# Fitting a nanobody to toxin RelE1

The surface our nanobody covers on RelE1, a toxin from Pseudomonadota, has two main parts. One is the N-terminal strand, with the start of the helix that follows it. The other is the face of a neighbouring helix, where acidic side chains sit among hydrophobic ones.

The target: MHRVLFTERARADLDRLHAFLDAKSPRAAKRAVQRIIEGIDLLALFPRSGVIVKGDLRNAFIRFGHSRYVVRYKIDADTVLITRIWHGKEARK

The starting nanobody: QVQLQESGGGLVQAGGSLRLSCTVSGRTENAILSGWFRQAAGKGREFVAAMNIGRGSTYHTDSVKGRFTISKDSAKNTMYLQMNSLKPEDTAVYYCAHRFLIRSGGIMLFDWNWGQGTQVTVSS

A model of the two together, with the target as the first chain:
Amino acid sequence: MHRVLFTERARADLDRLHAFLDAKSPRAAKRAVQRIIEGIDLLALFPRSGVIVKGDLRNAFIRFGHSRYVVRYKIDADTVLITRIWHGKEARK
Amino acid sequence: QVQLQESGGGLVQAGGSLRLSCTVSGRTENAILSGWFRQAAGKGREFVAAMNIGRGSTYHTDSVKGRFTISKDSAKNTMYLQMNSLKPEDTAVYYCAHRFLIRSGGIMLFDWNWGQGTQVTVSS
């Protein structure tokens, strides 16, 4: 069973995404963060389900309405390390 | 915090059924996933089935799909694992667990709270 750990940057990413939506709709912000957290928790059960980007680095895609969030992570022994989270329209890297 | 107590284990012949129960007490609002794991002698603990607390979606490991069903009764604060068509390889200690999010001091991680386990033995 894999642990899930967030880097400081990933935590800040999540806070930024929440704050952006919260300014428009607090209800949508809450639901989006919940959906992201649920998708990340599934990575602990199915850690190899993401698309390989480079080496052990992977992307998982989480839909929320017409939006898509990207979770970048890697697997290090029994840990799923979440490194970045961003909105799909931000995703050029 | 969250306390979990399993019951319903026992000895059963192959092809038989058991229903495991897990009574949940304490605060559950930080919980993300409730589930069942098992540990056979000499092996590591493995995932069996889980339910996402927010969405209600269920997940099963491949070896139990179609045979085991996870469910809950929120009025009784109880989660169940219905195990049908049992096989000797299902013999293990079964644990219920809650996975919850911790946000403390700039640290963010998912953690587990475990029950004490209940033995399931399937004889041929």

Every structure and binding outcome here is computed, and none is measured. In each round, a script mutates the best nanobody so far, which we call the reference.

## 1. N52→L/R99→L/L109→R

We begin with N52→L/R99→L/L109→R, and predicted affinity falls. In the reference, N52 of CDR2 touches target E38. In CDR3, R99 forms a salt bridge with target D41 and a hydrogen bond to the target's H2 backbone, while L109 rests on target L5. The variant cannot be placed reliably, and we cannot single out a cause.

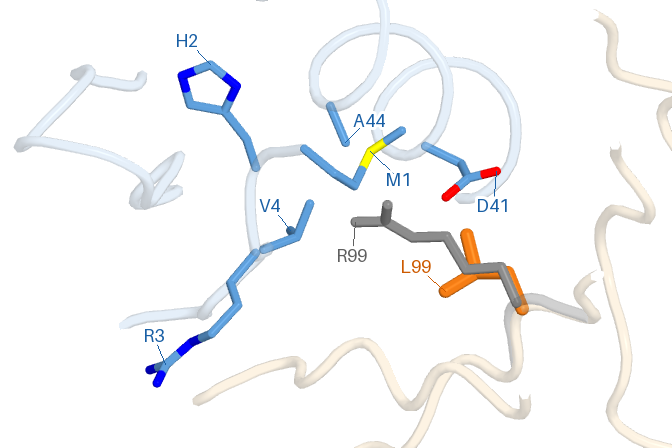
R99→L, laid onto the earlier pose near target H2 and D41, with the old side chain gray, the new one orange and target residues blue. Only one of the repeated predictions is pictured each time, with dashes for its possible hydrogen bonds; the text goes by what most predictions agree on, which may be fewer bonds.

## 2. I32→T/F100→V

I32→T/F100→V is predicted to boost binding, and becomes the reference. In CDR1, isoleucine lies against target I37 and D41, whereas threonine hydrogen-bonds to D41, a natural partner for a hydroxyl. Position 100 in CDR3 has no lasting contact either way. Elsewhere, binder R55 and D111 gain salt bridges to target E38 and R3, respectively. Threonine looks the likelier contributor, but this round does not isolate it.

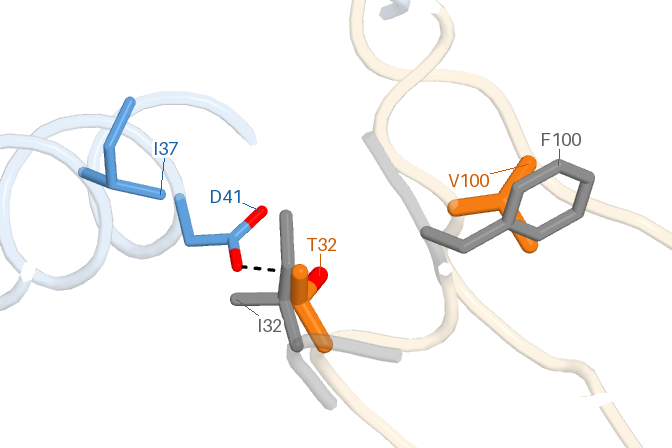
I32→T/F100→V, with target I37 and D41.

## 3. Y59→K/R99→W/F110→P

With Y59→K/R99→W/F110→P, predicted affinity falls sharply, and no dependable complex emerges. We remove a CDR2 ring lying on target L42 and F46, the charge paired with target D41, and a CDR3 ring nestled against target V4, F6, I37, I40 and D41. Proline also lacks an amide hydrogen, which may disrupt backbone pairing with target V4. Any of these could matter.

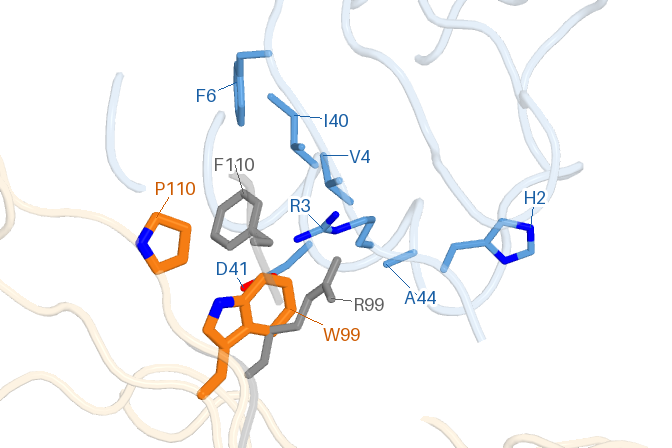
R99→W/F110→P, laid onto the earlier pose near target V4, F6 and D41.

## 4. N52→H/R55→L/W112→A

N52→H/R55→L/W112→A leaves predicted binding about level, so the reference stays. In CDR2, histidine settles against target E38 and L42, while leucine touches E38 without arginine's salt bridge. In CDR3, alanine gives up tryptophan's contacts with target M1 and L45. Gains and losses may cancel.

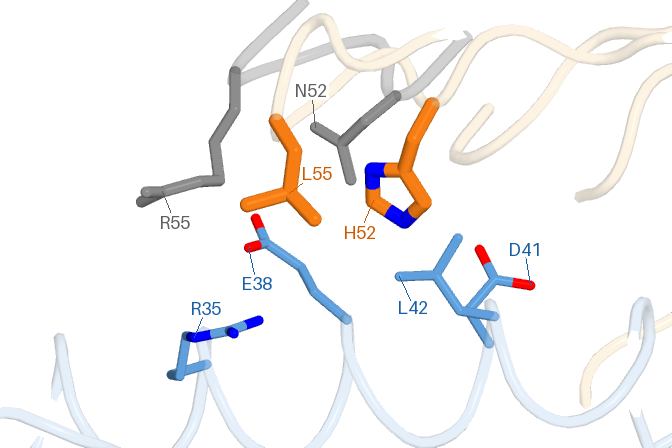
N52→H/R55→L, with target R35, E38 and L42.

## 5. N52→F/M108→R

N52→F/M108→R is predicted to diminish binding greatly. N52 only grazes target E38, but M108 in CDR3 pairs its backbone with target F6 and lies against F6, R11 and L14. Arginine would bring positive charge into a partly hydrophobic site beside another arginine. That is only a suspicion, given the paired mutations and an uncertain pose.

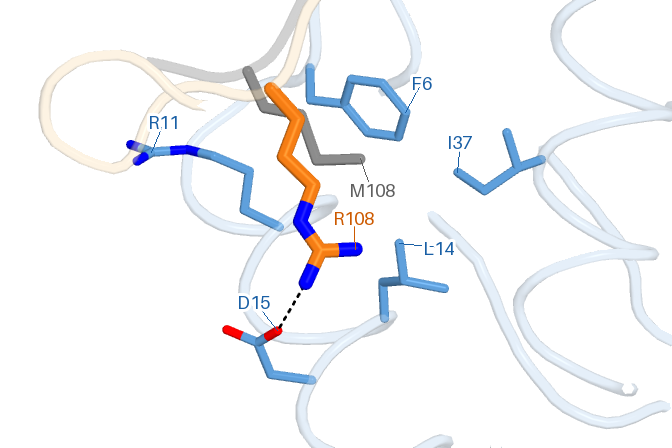
M108→R, with target F6, R11 and L14.

## 6. F110→K

Now take F110→K alone: predicted affinity falls. Lysine keeps the backbone hydrogen bond to target V4 and adds a salt bridge to D41. However, packing against target V4, F6 and I40 disappears, and binder M108 loses touch with target L14. Here the new charge pair apparently does not repay the lost hydrophobic contact.

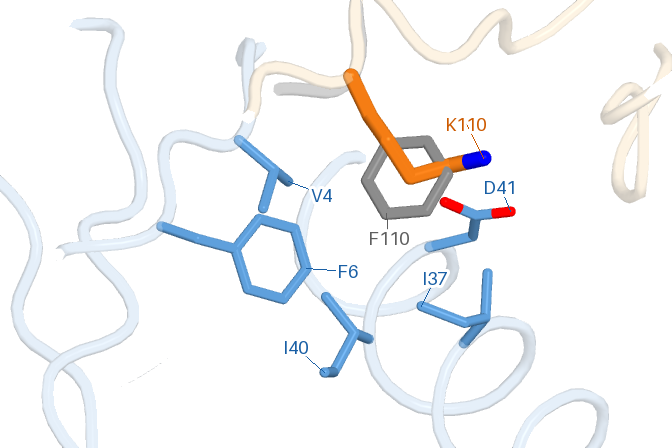
F110→K, with target V4, F6, I37, I40 and D41.

## 7. L33→Y/G106→E/F110→N

Predicted affinity falls steeply with L33→Y/G106→E/F110→N. We enlarge a CDR1 residue that touches target D41, replace a CDR3 glycine whose backbone bonds to target R11, and swap a hydrophobic ring for a small amide. Without a trustworthy pose, the contacts cannot tell us which matters.

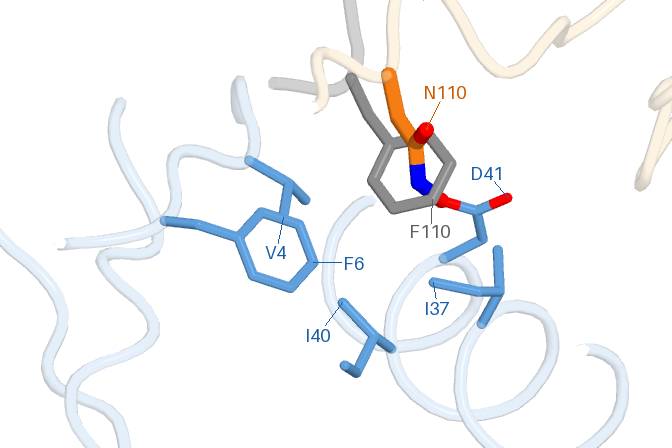
F110→N, with target V4, F6, I37, I40 and D41.

## 8. M108→W

M108→W is predicted to diminish binding severely, and the complex is unresolved. Hydrophobic character alone is evidently insufficient. The space by target F6, R11 and L14 probably suits slender, flexible methionine better than a bulky ring or a charged arginine.

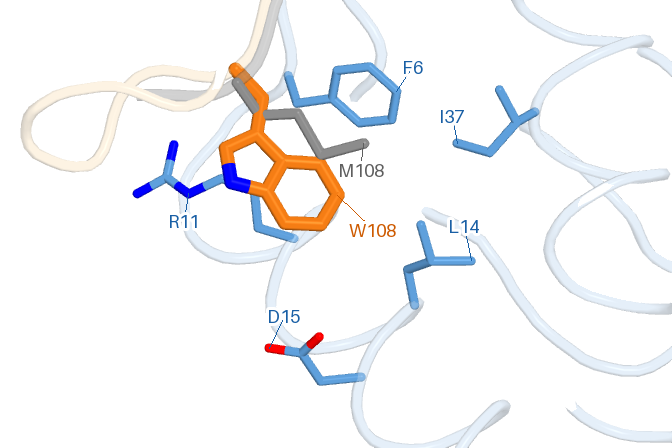
M108→W, with target F6, R11 and L14.

## 9. N52→L/G54→I/F110→K

With N52→L/G54→I/F110→K, predicted affinity rises sharply, and all three mutations enter the reference. L52 fits against target E38 and L42, where asparagine only brushes E38. I54, also in CDR2, lightly reaches target Q34 and E38, where glycine has no stable contact. K110 again trades hydrophobic packing for a salt bridge with target D41.

Recall that F110→K alone is unfavorable. We can infer that the gain depends on the CDR2 mutations, perhaps through leucine covering target L42, either independently or in cooperation with lysine.

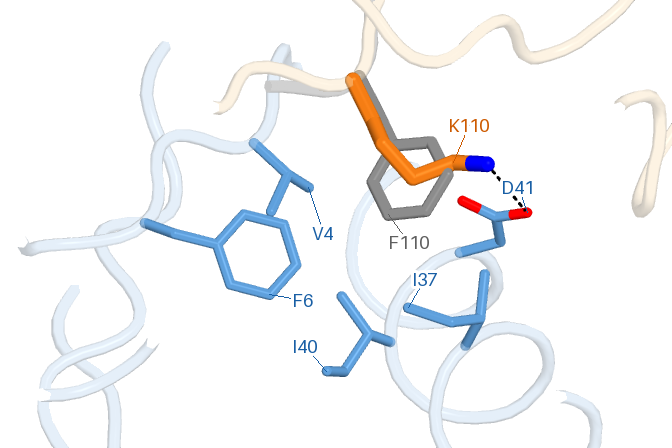
F110→K, with target V4, F6, I37, I40 and D41.

## 10. R99→L

R99→L is predicted to boost binding greatly, and we carry it forward. Leucine gives up the salt bridge to target D41 and the hydrogen bond to H2, and sits against D41 and A44. Along CDR3, S104 gains a backbone hydrogen bond to target R11 and I107 meets target L5, although K110 leaves target I37.

Why might losing a salt bridge help? With K110 now paired to target D41, a second positive charge may be redundant, and a compact hydrophobe may fit better. Round 1 includes this same mutation, but with different companions and without that lysine.

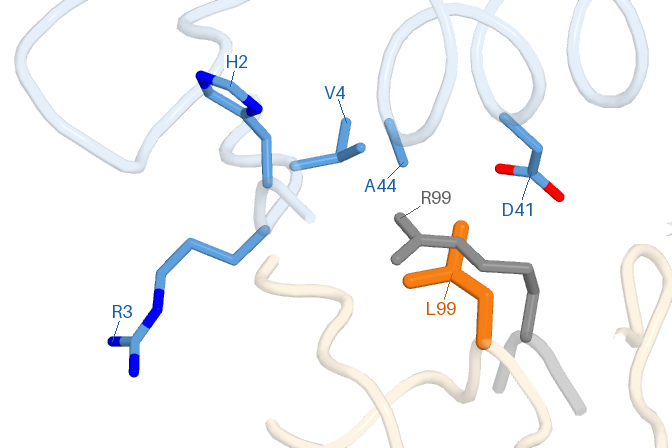
R99→L, with target H2, D41 and A44.

## 11. I54→T

I54→T makes little difference to predicted affinity, and is not kept. Isoleucine leans on target Q34 in the current reference, while threonine skims Q34 and E38. Close packing here seems dispensable.

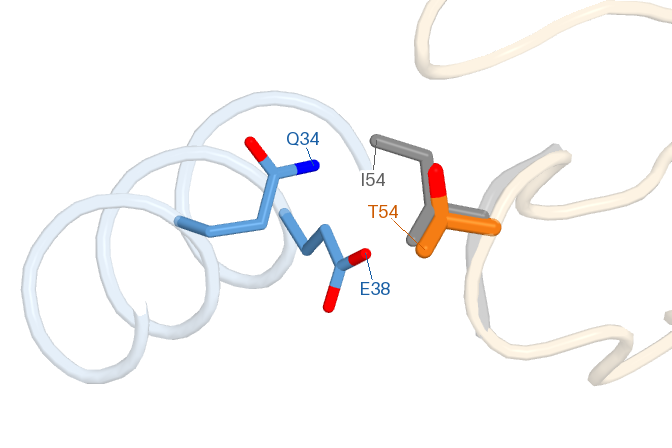
I54→T, with target Q34 and E38.

## 12. Y59→M

Predicted binding holds steady with Y59→M. Methionine retains tyrosine's contact with target L42 but loses F46, suggesting that an aromatic ring is optional. The reference keeps tyrosine.

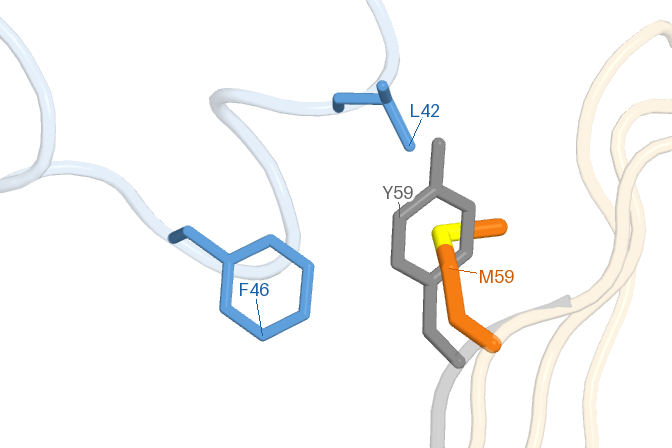
Y59→M, with target L42 and F46.

## 13. G106→H

G106→H is predicted to diminish binding drastically. Glycine's backbone hydrogen-bonds to target R11, whereas the variant finds no convincing placement. A ring may crowd this part of CDR3 or alter its shape.

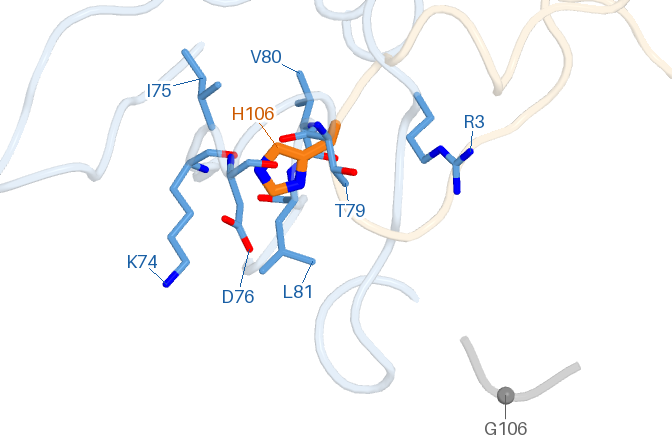
G106→H, laid onto the earlier pose, with target R3, K74, D76 and L81.

## 14. S104→T

With S104→T, predicted affinity is essentially unchanged, so serine stays. Threonine only brushes target R11, and the backbone bonds to it from binder positions 104 and 106 both vanish. Those bonds therefore seem to contribute little.

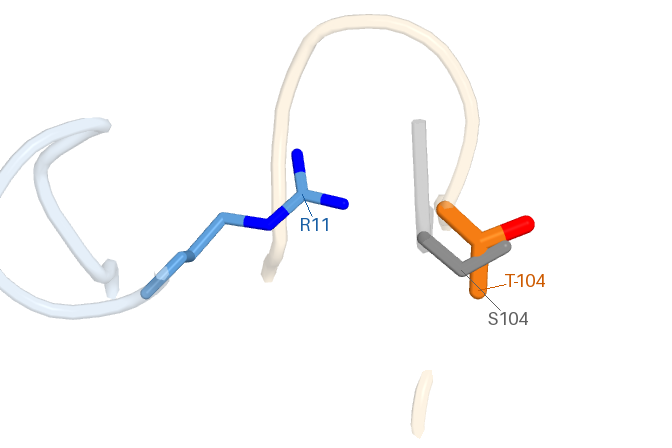
S104→T, with target R11.

## 15. G106→Y

For G106→Y, predicted affinity falls a long way, and the binding geometry is uncertain. Since glycine's bond to target R11 appears expendable, the likelier problem is fitting a large ring into the loop, as with histidine.

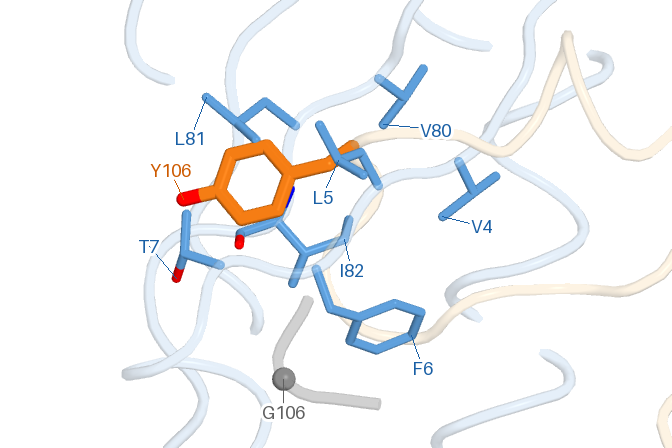
G106→Y, laid onto the earlier pose, with target L5, F6, T7 and L81.

## 16. R55→S

R55→S leaves predicted binding much as it is, and is not adopted. Arginine rests against target R35 despite their like charges. Serine removes that pairing and hydrogen-bonds to target E38 through both backbone and side chain. The chemistry looks more favorable, so the contacts do not explain the tie.

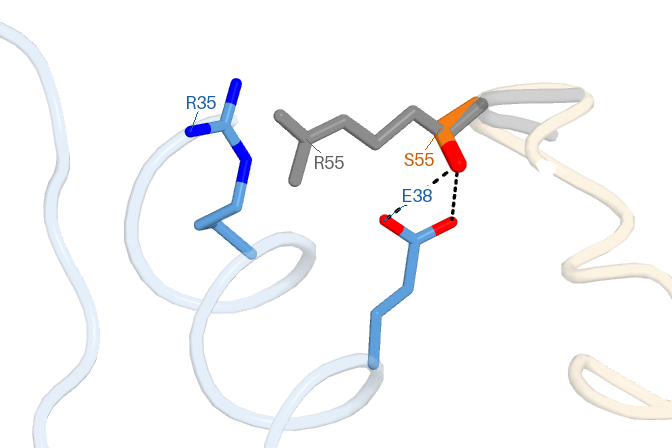
R55→S, with target R35 and E38.

## 17. G106→D

G106→D has about the same predicted affinity as the reference, which keeps glycine. Aspartate touches the similarly charged target E8, while backbone bonding to target R11 passes from binder positions 104 and 106 to G105. So glycine is not indispensable: the loop seems able to adjust around a small side chain.

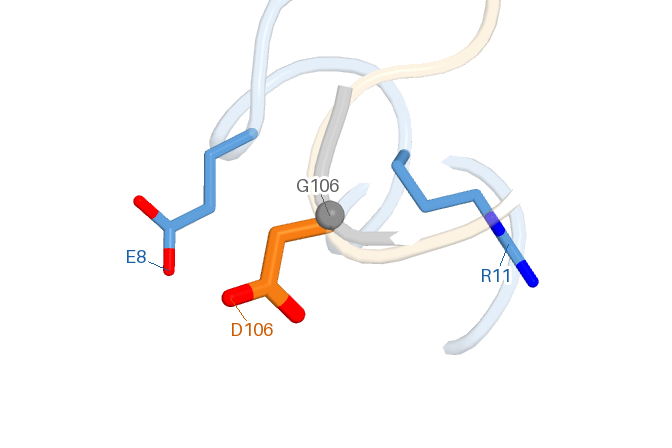
G106→D, with target E8 and R11.

## 18. T32→I

T32→I is predicted to diminish binding substantially, leaving no reliable pose. Restoring the starting isoleucine removes the hydroxyl that bonds to target D41. This isolates position 32 and supports our reading of round 2. The starting design does dock with isoleucine, so dependence on threonine may have grown as the interface changed.

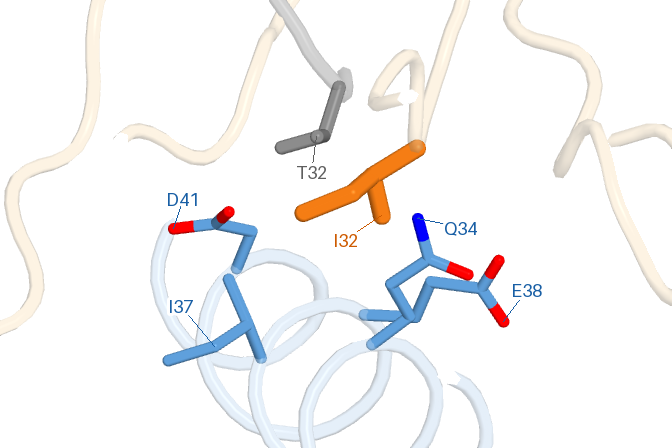
T32→I, with target I37, E38 and D41.

## 19. I54→S/G105→L/L109→I

Predicted affinity hardly moves with I54→S/G105→L/L109→I, and the reference stands. Serine replaces packing against target Q34 with a hydrogen bond to it. In CDR3, position 105 still only grazes target R11, and I109 keeps target L5 while losing R3.

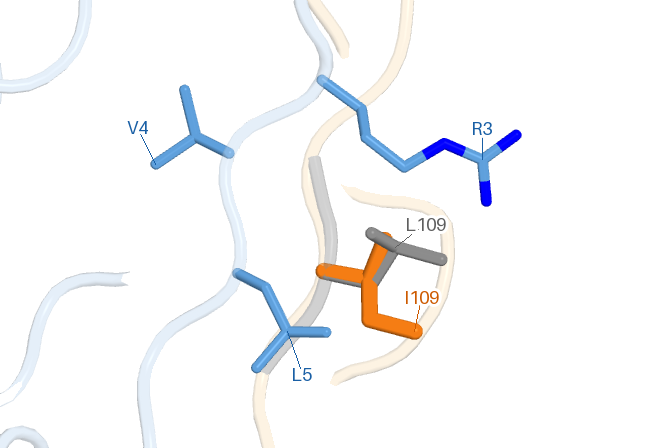
L109→I, with target R3, V4 and L5.

## What RelE1 wants from a binder

The best design comes from round 10. It carries I32→T/N52→L/G54→I/R99→L/F100→V/F110→K, with a confidently modelled interface and predicted binding far above the start.

Its sequence: QVQLQESGGGLVQAGGSLRLSCTVSGRTENATLSGWFRQAAGKGREFVAAMLIIRGSTYHTDSVKGRFTISKDSAKNTMYLQMNSLKPEDTAVYYCAHLVLIRSGGIMLKDWNWGQGTQVTVSS

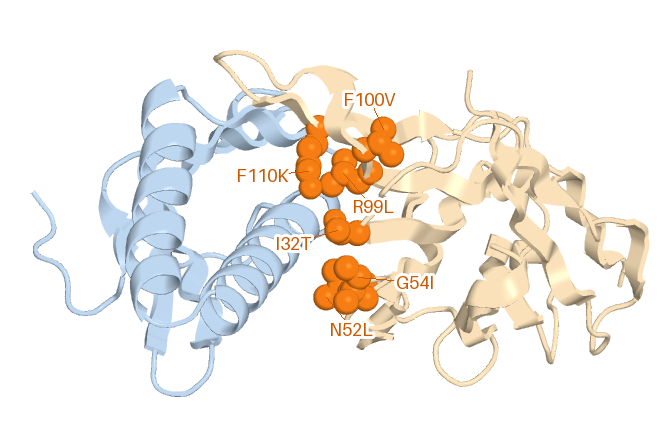
The final complex, with the target pale blue, the binder pale orange and side chains that differ from the start as orange spheres.

The predictions favor a CDR3 that runs along the target's N-terminal strand, pairing the backbones of binder positions 108 and 110 with target F6 and V4, with flexible methionine at 108. Around target D41, they favor a small hydroxyl at 32 and lysine at 110 together with leucine at 99. That lysine is favored only in combination, arriving here with the CDR2 mutations. Hydrophobic binder residues, including L33, F47, L52 and W112, cover the patch around target L42, L45 and F46.

Binder positions 54, 55, 59, 104 and 105 appear more forgiving. The predictions argue against rings at 106, tryptophan at 108 and isoleucine at 32 and, less certainly because other mutations accompany them, against arginine at 108 and proline or asparagine at 110.